A tyrosine on one of the target's helices marks this site, with a serine one turn away and a patch of leucines alongside. The target is a DUF4158 domain-containing protein from Bacillaceae, possibly just one domain of it, and the binder is a nanobody. All structures and outcomes here are computed, and none is measured at the bench.

The target sequence is: MPDELKLIQTKRGDTKLGFAVLFKFFQCEARFPYHKNEIPKSLIHYLAKQLFGNSDVFEQYNWTGRTISYHRTEIRNYFGFREVVNKL

The starting nanobody, our first lead, is: QVQLQESGGGLVQSGGSLRLSCAASRNSFRFDVMGWYRQAPGNQRELVASIETDGTAYYVDSVKGRFTISRDIAENTVYLQMNSLNPEDTAVYYCKGARYSGFDVNPYWGKGTQVTVSS

Numbering runs sequentially along each chain, with no antibody scheme. Every swap is in the nanobody, and each design is made from the current lead and compared with it.

The first design combines Y58->F in CDR2 with Y100->F in CDR3. Y58 rests against the target's N37 and E38, while Y100 lies across its S42, L43 and Y46, hydrogen bonding to S42 and the L43 backbone. The pair is predicted to be harmless, and the lead stands. Both rings keep their packing and only the Y100 hydrogen bonds go, so the hydroxyls seem dispensable.

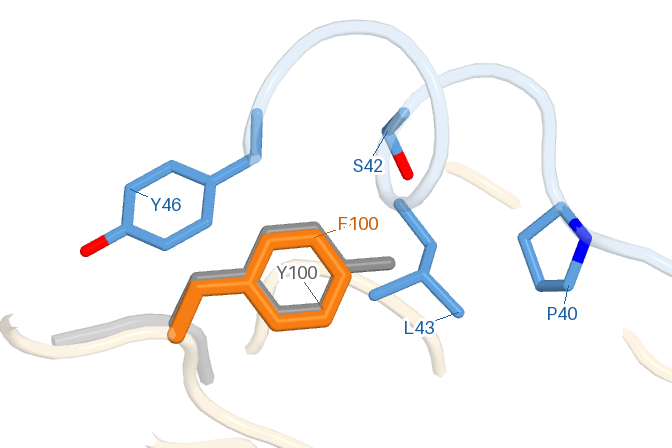
Y100->F beside the target's P40, S42, L43 and Y46, with the old side chain gray, the new one orange and target residues blue. Throughout, dashed lines are the polar contacts of just the one model drawn; the text goes by what most predictions agree on, which may be fewer bonds.

F103->M changes a CDR3 residue that touches the target's L5, I8, K24, L47, Q50 and L51, with a backbone hydrogen bond to K24. Computed binding holds level, so the swap is not kept. Methionine gives up L5 and I8 but retains the rest, suggesting that a flexible hydrophobic chain suits this greasy patch about as well as a ring.

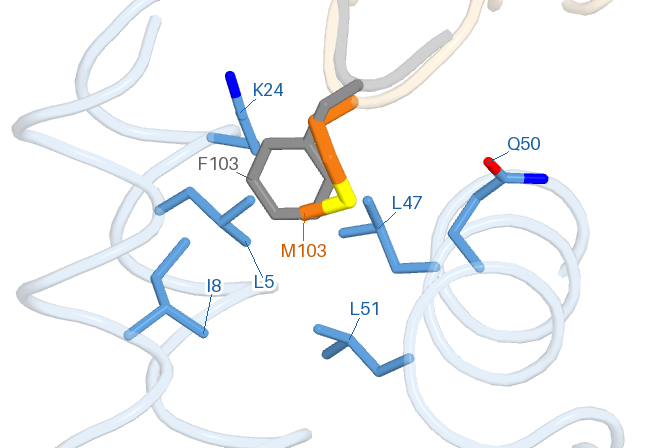
F103->M among the target's L5, I8, K24, L47, Q50 and L51.

Next door, D104->N neutralizes an aspartate that sits close to the like charge of the target's E4. The design scores alongside the lead without replacing it. Asparagine only grazes E4 and K24, and the repulsion it removes was probably mild.

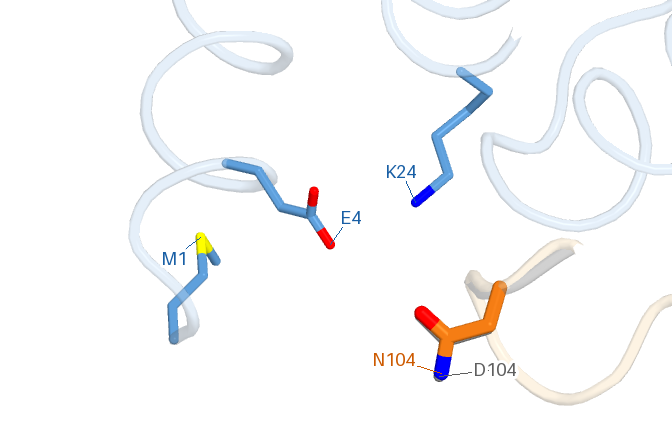
D104->N near the target's M1, E4 and K24.

Y58->N comes with V105->Y, replacing the ring against the target's N37 and E38 and a CDR3 valine against its K24 and C28. Predicted binding is little changed, and neither is kept. N58 hydrogen bonds to the N37 backbone, and Y105 reaches the target's C28, E29 and L43, hydrogen bonding to E29. The nanobody's framework Y37 shifts from E29 to the target's E38, so gains and losses may cancel.

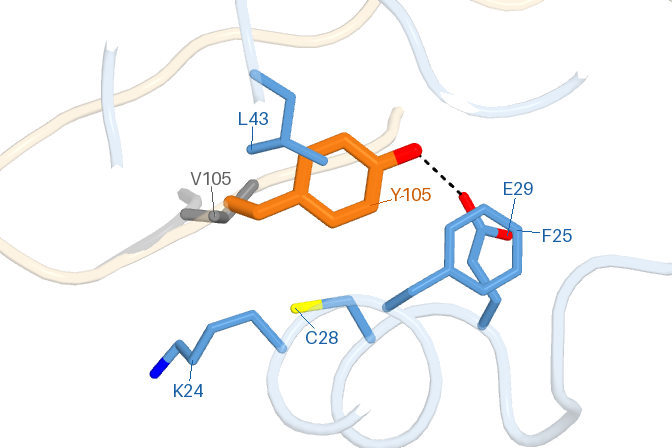
V105->Y with the target's K24, F25, C28, E29 and L43.

Y100->F returns with G102->R. The tyrosine spans the target's S42, L43 and Y46, and the CDR3 glycine hydrogen bonds to Y46 through its backbone. Together the swaps look harmless in the prediction, and the lead stays. F100 keeps its packing and R102 makes only the same backbone bond, so the long side chain apparently finds nothing to hold.

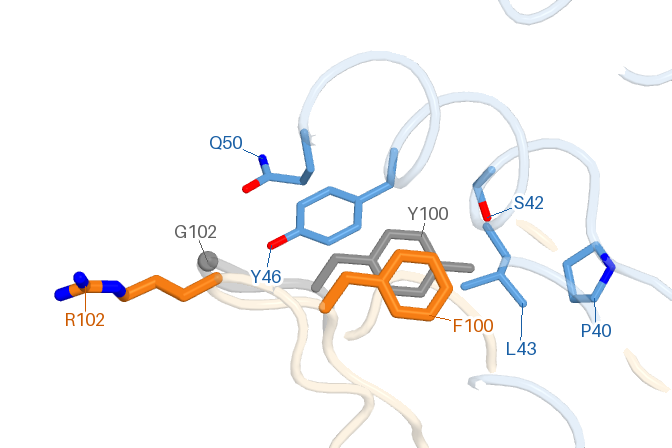
Y100->F and G102->R near the target's P40, S42, L43, Y46 and Q50.

Another design joins F103->M, in the target's leucine patch, to D104->E, beside its E4. Computed binding neither rises nor falls appreciably, and both are left behind. M103 touches L47, Q50 and L51, while E104 forms a salt bridge with the target's K24. It remains near E4, which may offset that gain.

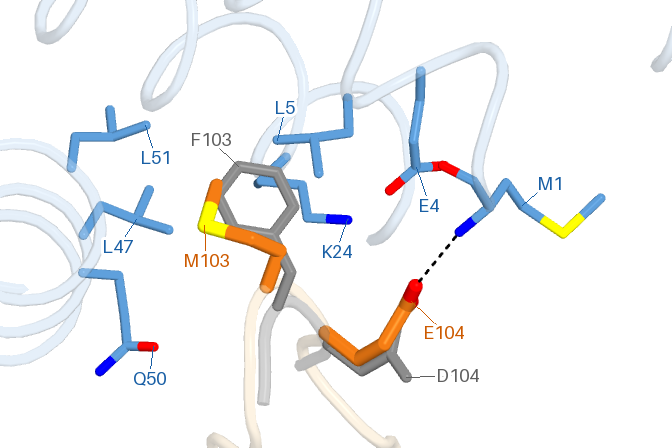
F103->M and D104->E with the target's M1, E4, L5, K24, L47, Q50 and L51.

E52->D in CDR2 is then paired with F103->M in the leucine patch. E52 leans on the target's P40 and K41 and hydrogen bonds to the S42 side chain and the backbones of K41 and S42. Computed binding goes up, and this becomes the current lead. D52 keeps all those hydrogen bonds, and M103 touches the target's L5, L47, Q50 and L51. Since F103->M alone changed little, the aspartate is the likelier contributor. An acid suits the backbone NH groups exposed at the start of a helix, and a shorter one may sit there with less freedom to move.

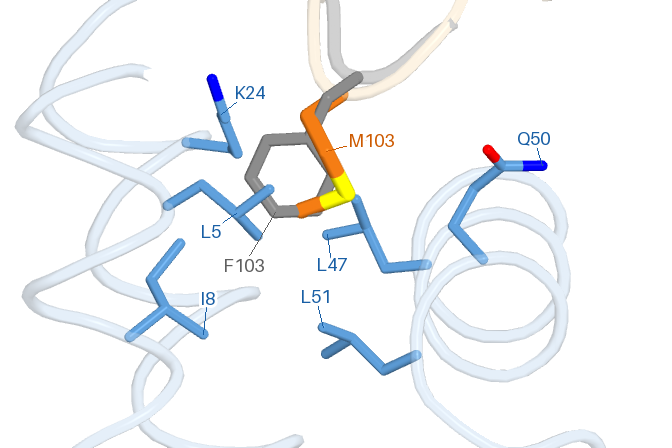
F103->M against the target's L5, I8, K24, L47, Q50 and L51.

Y58->P and S101->G alter the ring against the target's N37 and E38 and a CDR3 serine that just brushes its Y46. The design scores far below the lead and is dropped. P58 makes no lasting contact, G101 still only brushes Y46, and Y100 loses its bond to the target's L43 backbone. Proline may distort its strand or glycine may loosen the loop, but the two cannot be separated here.

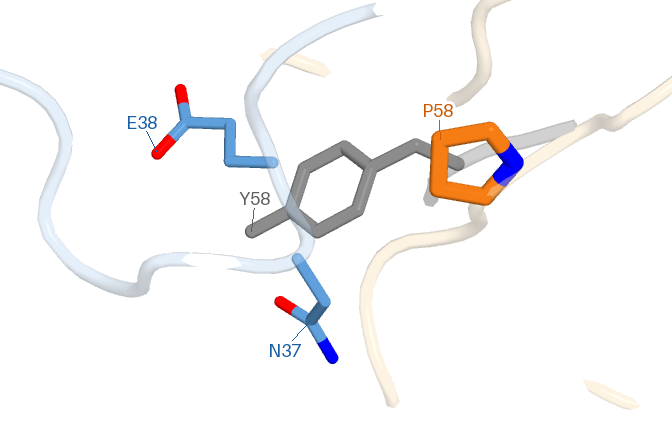
Y58->P near the target's N37 and E38.

D52->S with V105->Y changes the acid bonded to the target's K41 and S42 and the valine against its C28. The pair is predicted to be very harmful and is discarded. The nanobody cannot be placed reliably, so there are no new contacts to read. Y105 was tolerated earlier in other company, which casts suspicion on losing the acid without proving it.

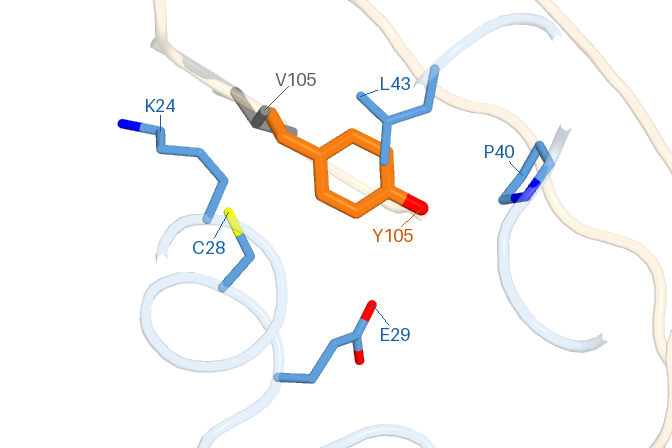
V105->Y with the target's K24, C28, E29, P40 and L43.

In CDR1, D32->N changes a residue at the fringe of the target's S42. Computed binding stays put, as does the lead. Asparagine is just as marginal a contact, so this charge seems to matter little.

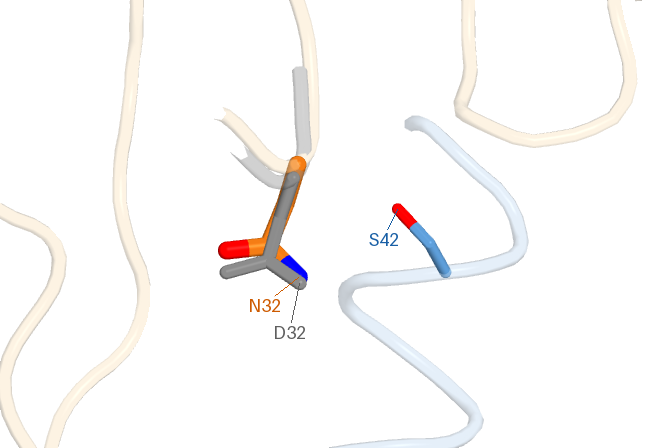
D32->N near the target's S42.

Y100->T puts a small branched residue in place of the ring covering the target's S42, L43 and Y46. Computed binding goes down, and the tyrosine stays. Threonine scarcely reaches L43 and Y46, and nearby M103 loses the target's L51 while D104 loses a salt bridge that the lead makes with K24. As phenylalanine was tolerated, the missing ring probably matters more than the missing hydrogen bonds.

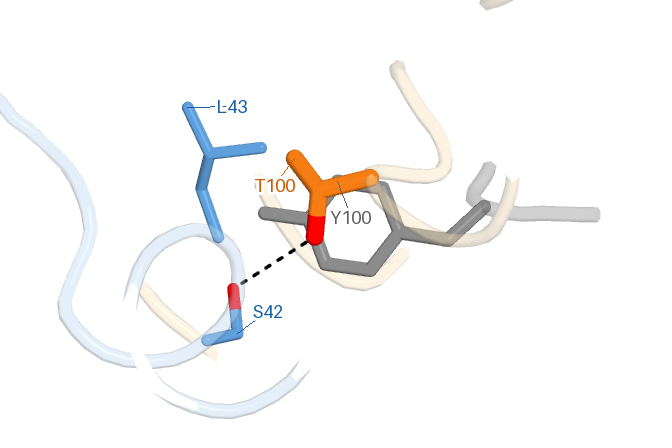
Y100->T beside the target's S42 and L43, with the old binder laid onto the new pose.

A98->E adds an acid at a CDR3 position with no persistent target contact. The swap is predicted to be helpful and is carried into a new lead. E98 lies near the target's E29, a like charge, so its own contact does not explain the gain. The S101 backbone now hydrogen bonds to the target's Y46, hinting at an indirect effect on loop shape.

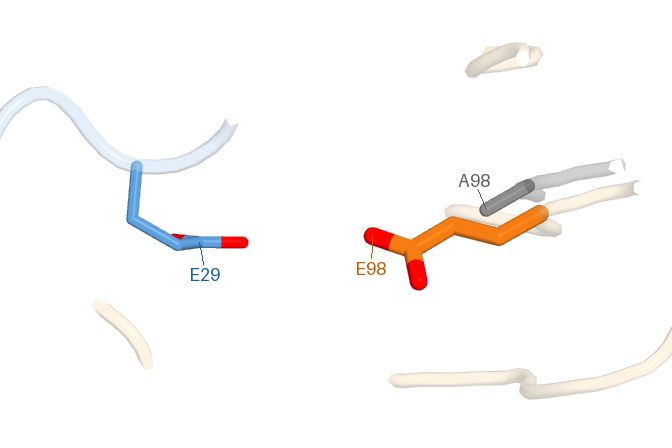
A98->E near the target's E29.

V105->S makes the residue against the target's C28 small and polar. This design scores below the current lead and is set aside. Serine turns to the target's Q27, touching it and making a backbone hydrogen bond, while Y100 loses both its hydrogen bonds and Y37 its packing against the target's E29. Nonpolar contact with C28, which valine and tyrosine both made, may help seat the loop.

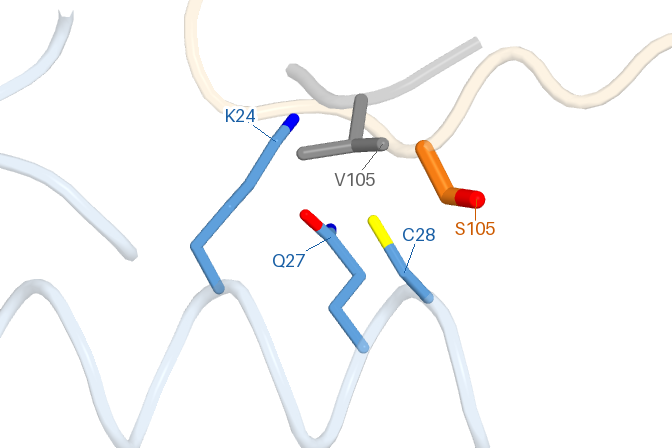
V105->S near the target's K24, Q27 and C28, with the old binder laid onto the new pose.

Y100->N offers a short amide where the ring meets the target's S42, L43 and Y46. Computed binding falls sharply, and the swap is rejected. No trustworthy arrangement of the complex emerges, but the result fits the idea that this surface needs a broad aromatic face.

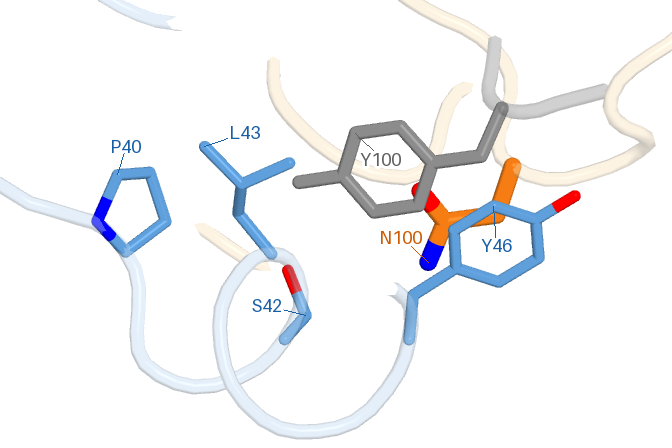
Y100->N by the target's P40, S42, L43 and Y46, with the variant laid onto the earlier design's pose.

Y58->K replaces a ring that now touches the target's H35, N37 and E38. The prediction marks it as strongly harmful, so Y58 remains. Lysine hydrogen bonds to the target's N37 and I39 backbones and touches E38, but forms no salt bridge. Lost ring packing is unlikely to be the whole reason, since asparagine was tolerated alongside V105->Y. A positive charge near the target's K41 may add a cost.

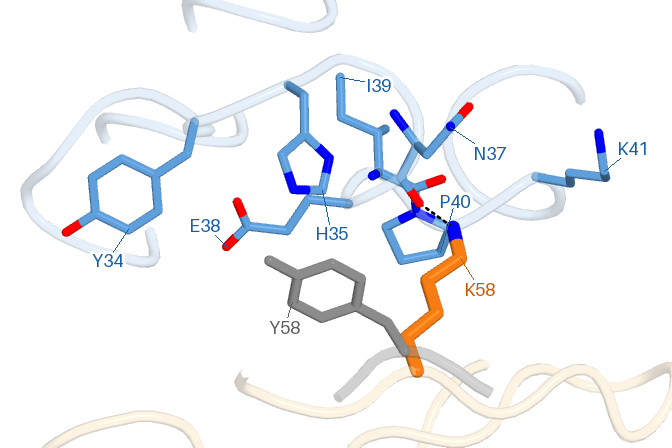
Y58->K among the target's Y34, H35, N37, E38, I39, P40 and K41.

D52->E and V105->P lengthen the acid at the target's K41 and S42 and replace the valine on its C28. The design scores far below the lead, and neither survives. E52 keeps the hydrogen bonds, P105 still touches C28, and the nanobody's D54 and T56 even gain contacts with K41, though Y100 loses its bond to the target's L43. The contacts hardly account for such a drop. Proline may strain CDR3, on top of any cost of restoring glutamate.

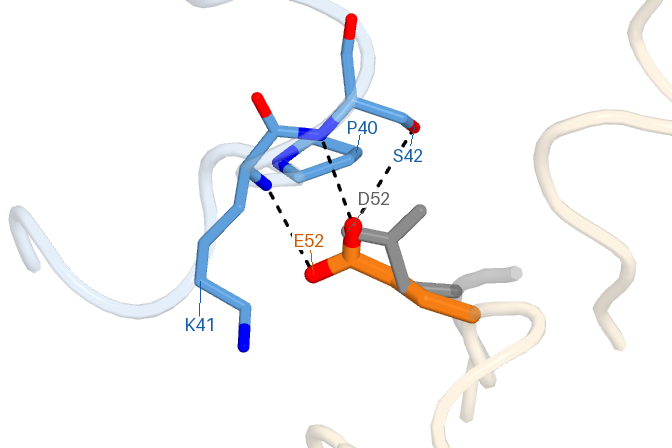
D52->E at the target's P40, K41 and S42.

G102->S adds a small side chain where the backbone bonds to the target's Y46. It is predicted to be harmless but is not adopted. The same bond persists, as it did with arginine, presumably because it needs no particular side chain.

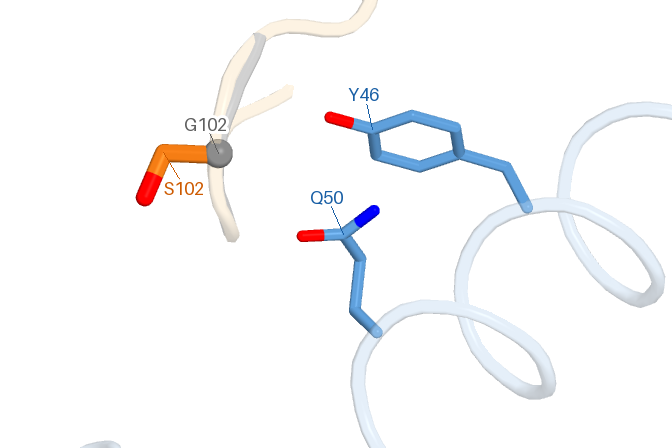
G102->S near the target's Y46 and Q50.

E98->H with G102->F changes the acid near the target's E29 and the glycine bonded to its Y46. Computed binding goes down steeply, and the lead is unchanged. H98 touches the target's C28 and F102 keeps the backbone bond, but Y100 loses both hydrogen bonds and D104 its salt bridge with the target's K24. The loop seems to be reseated, and either swap could be responsible.

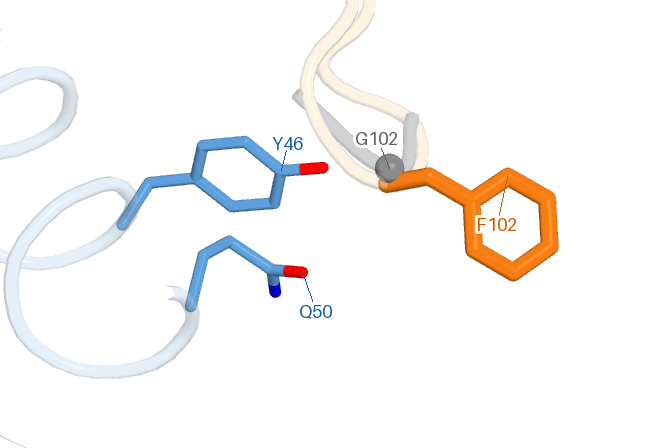
G102->F near the target's Y46 and Q50.

The best design overall carries E52->D, A98->E and F103->M. It scores far above the start, with moderate confidence in its predicted interface. Its sequence is: QVQLQESGGGLVQSGGSLRLSCAASRNSFRFDVMGWYRQAPGNQRELVASIDTDGTAYYVDSVKGRFTISRDIAENTVYLQMNSLNPEDTAVYYCKGERYSGMDVNPYWGKGTQVTVSS

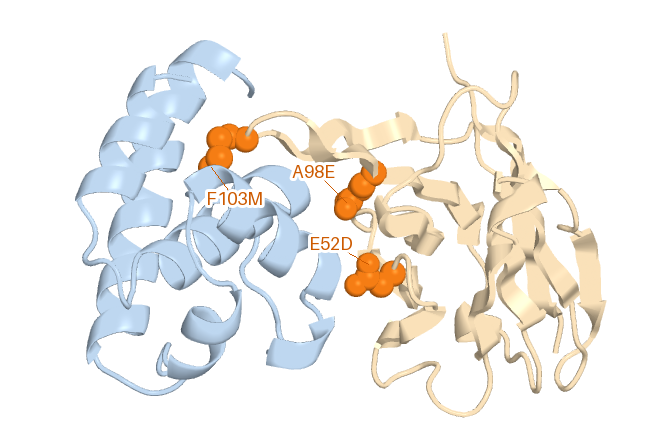
The final complex, with the target pale blue, the binder pale orange and side chains that differ from the start as orange spheres.

For this target, the predictions favor an aromatic ring at binder position 100, covering S42, L43 and Y46, and a short acid at 52, bonded to the helix start at K41 and S42. The target's leucine patch takes methionine or phenylalanine at 103, and its C28 suits valine at 105. Tyrosine or phenylalanine serves at 58, and glutamate is favored at 98 for reasons that remain unclear. The final model also keeps the binder's V33 against the target's P40, framework L47 against E38, and Y37 and K96 against E29, though none of these was varied. Binder positions 32 and 104, and probably 102, tolerate conservative changes. The predictions argue against small polar residues at 100, serine at 105 and lysine at 58. Proline at 58 or 105, serine at 52, glycine at 101, histidine at 98 and phenylalanine at 102 also warrant caution, although each appeared only alongside another swap.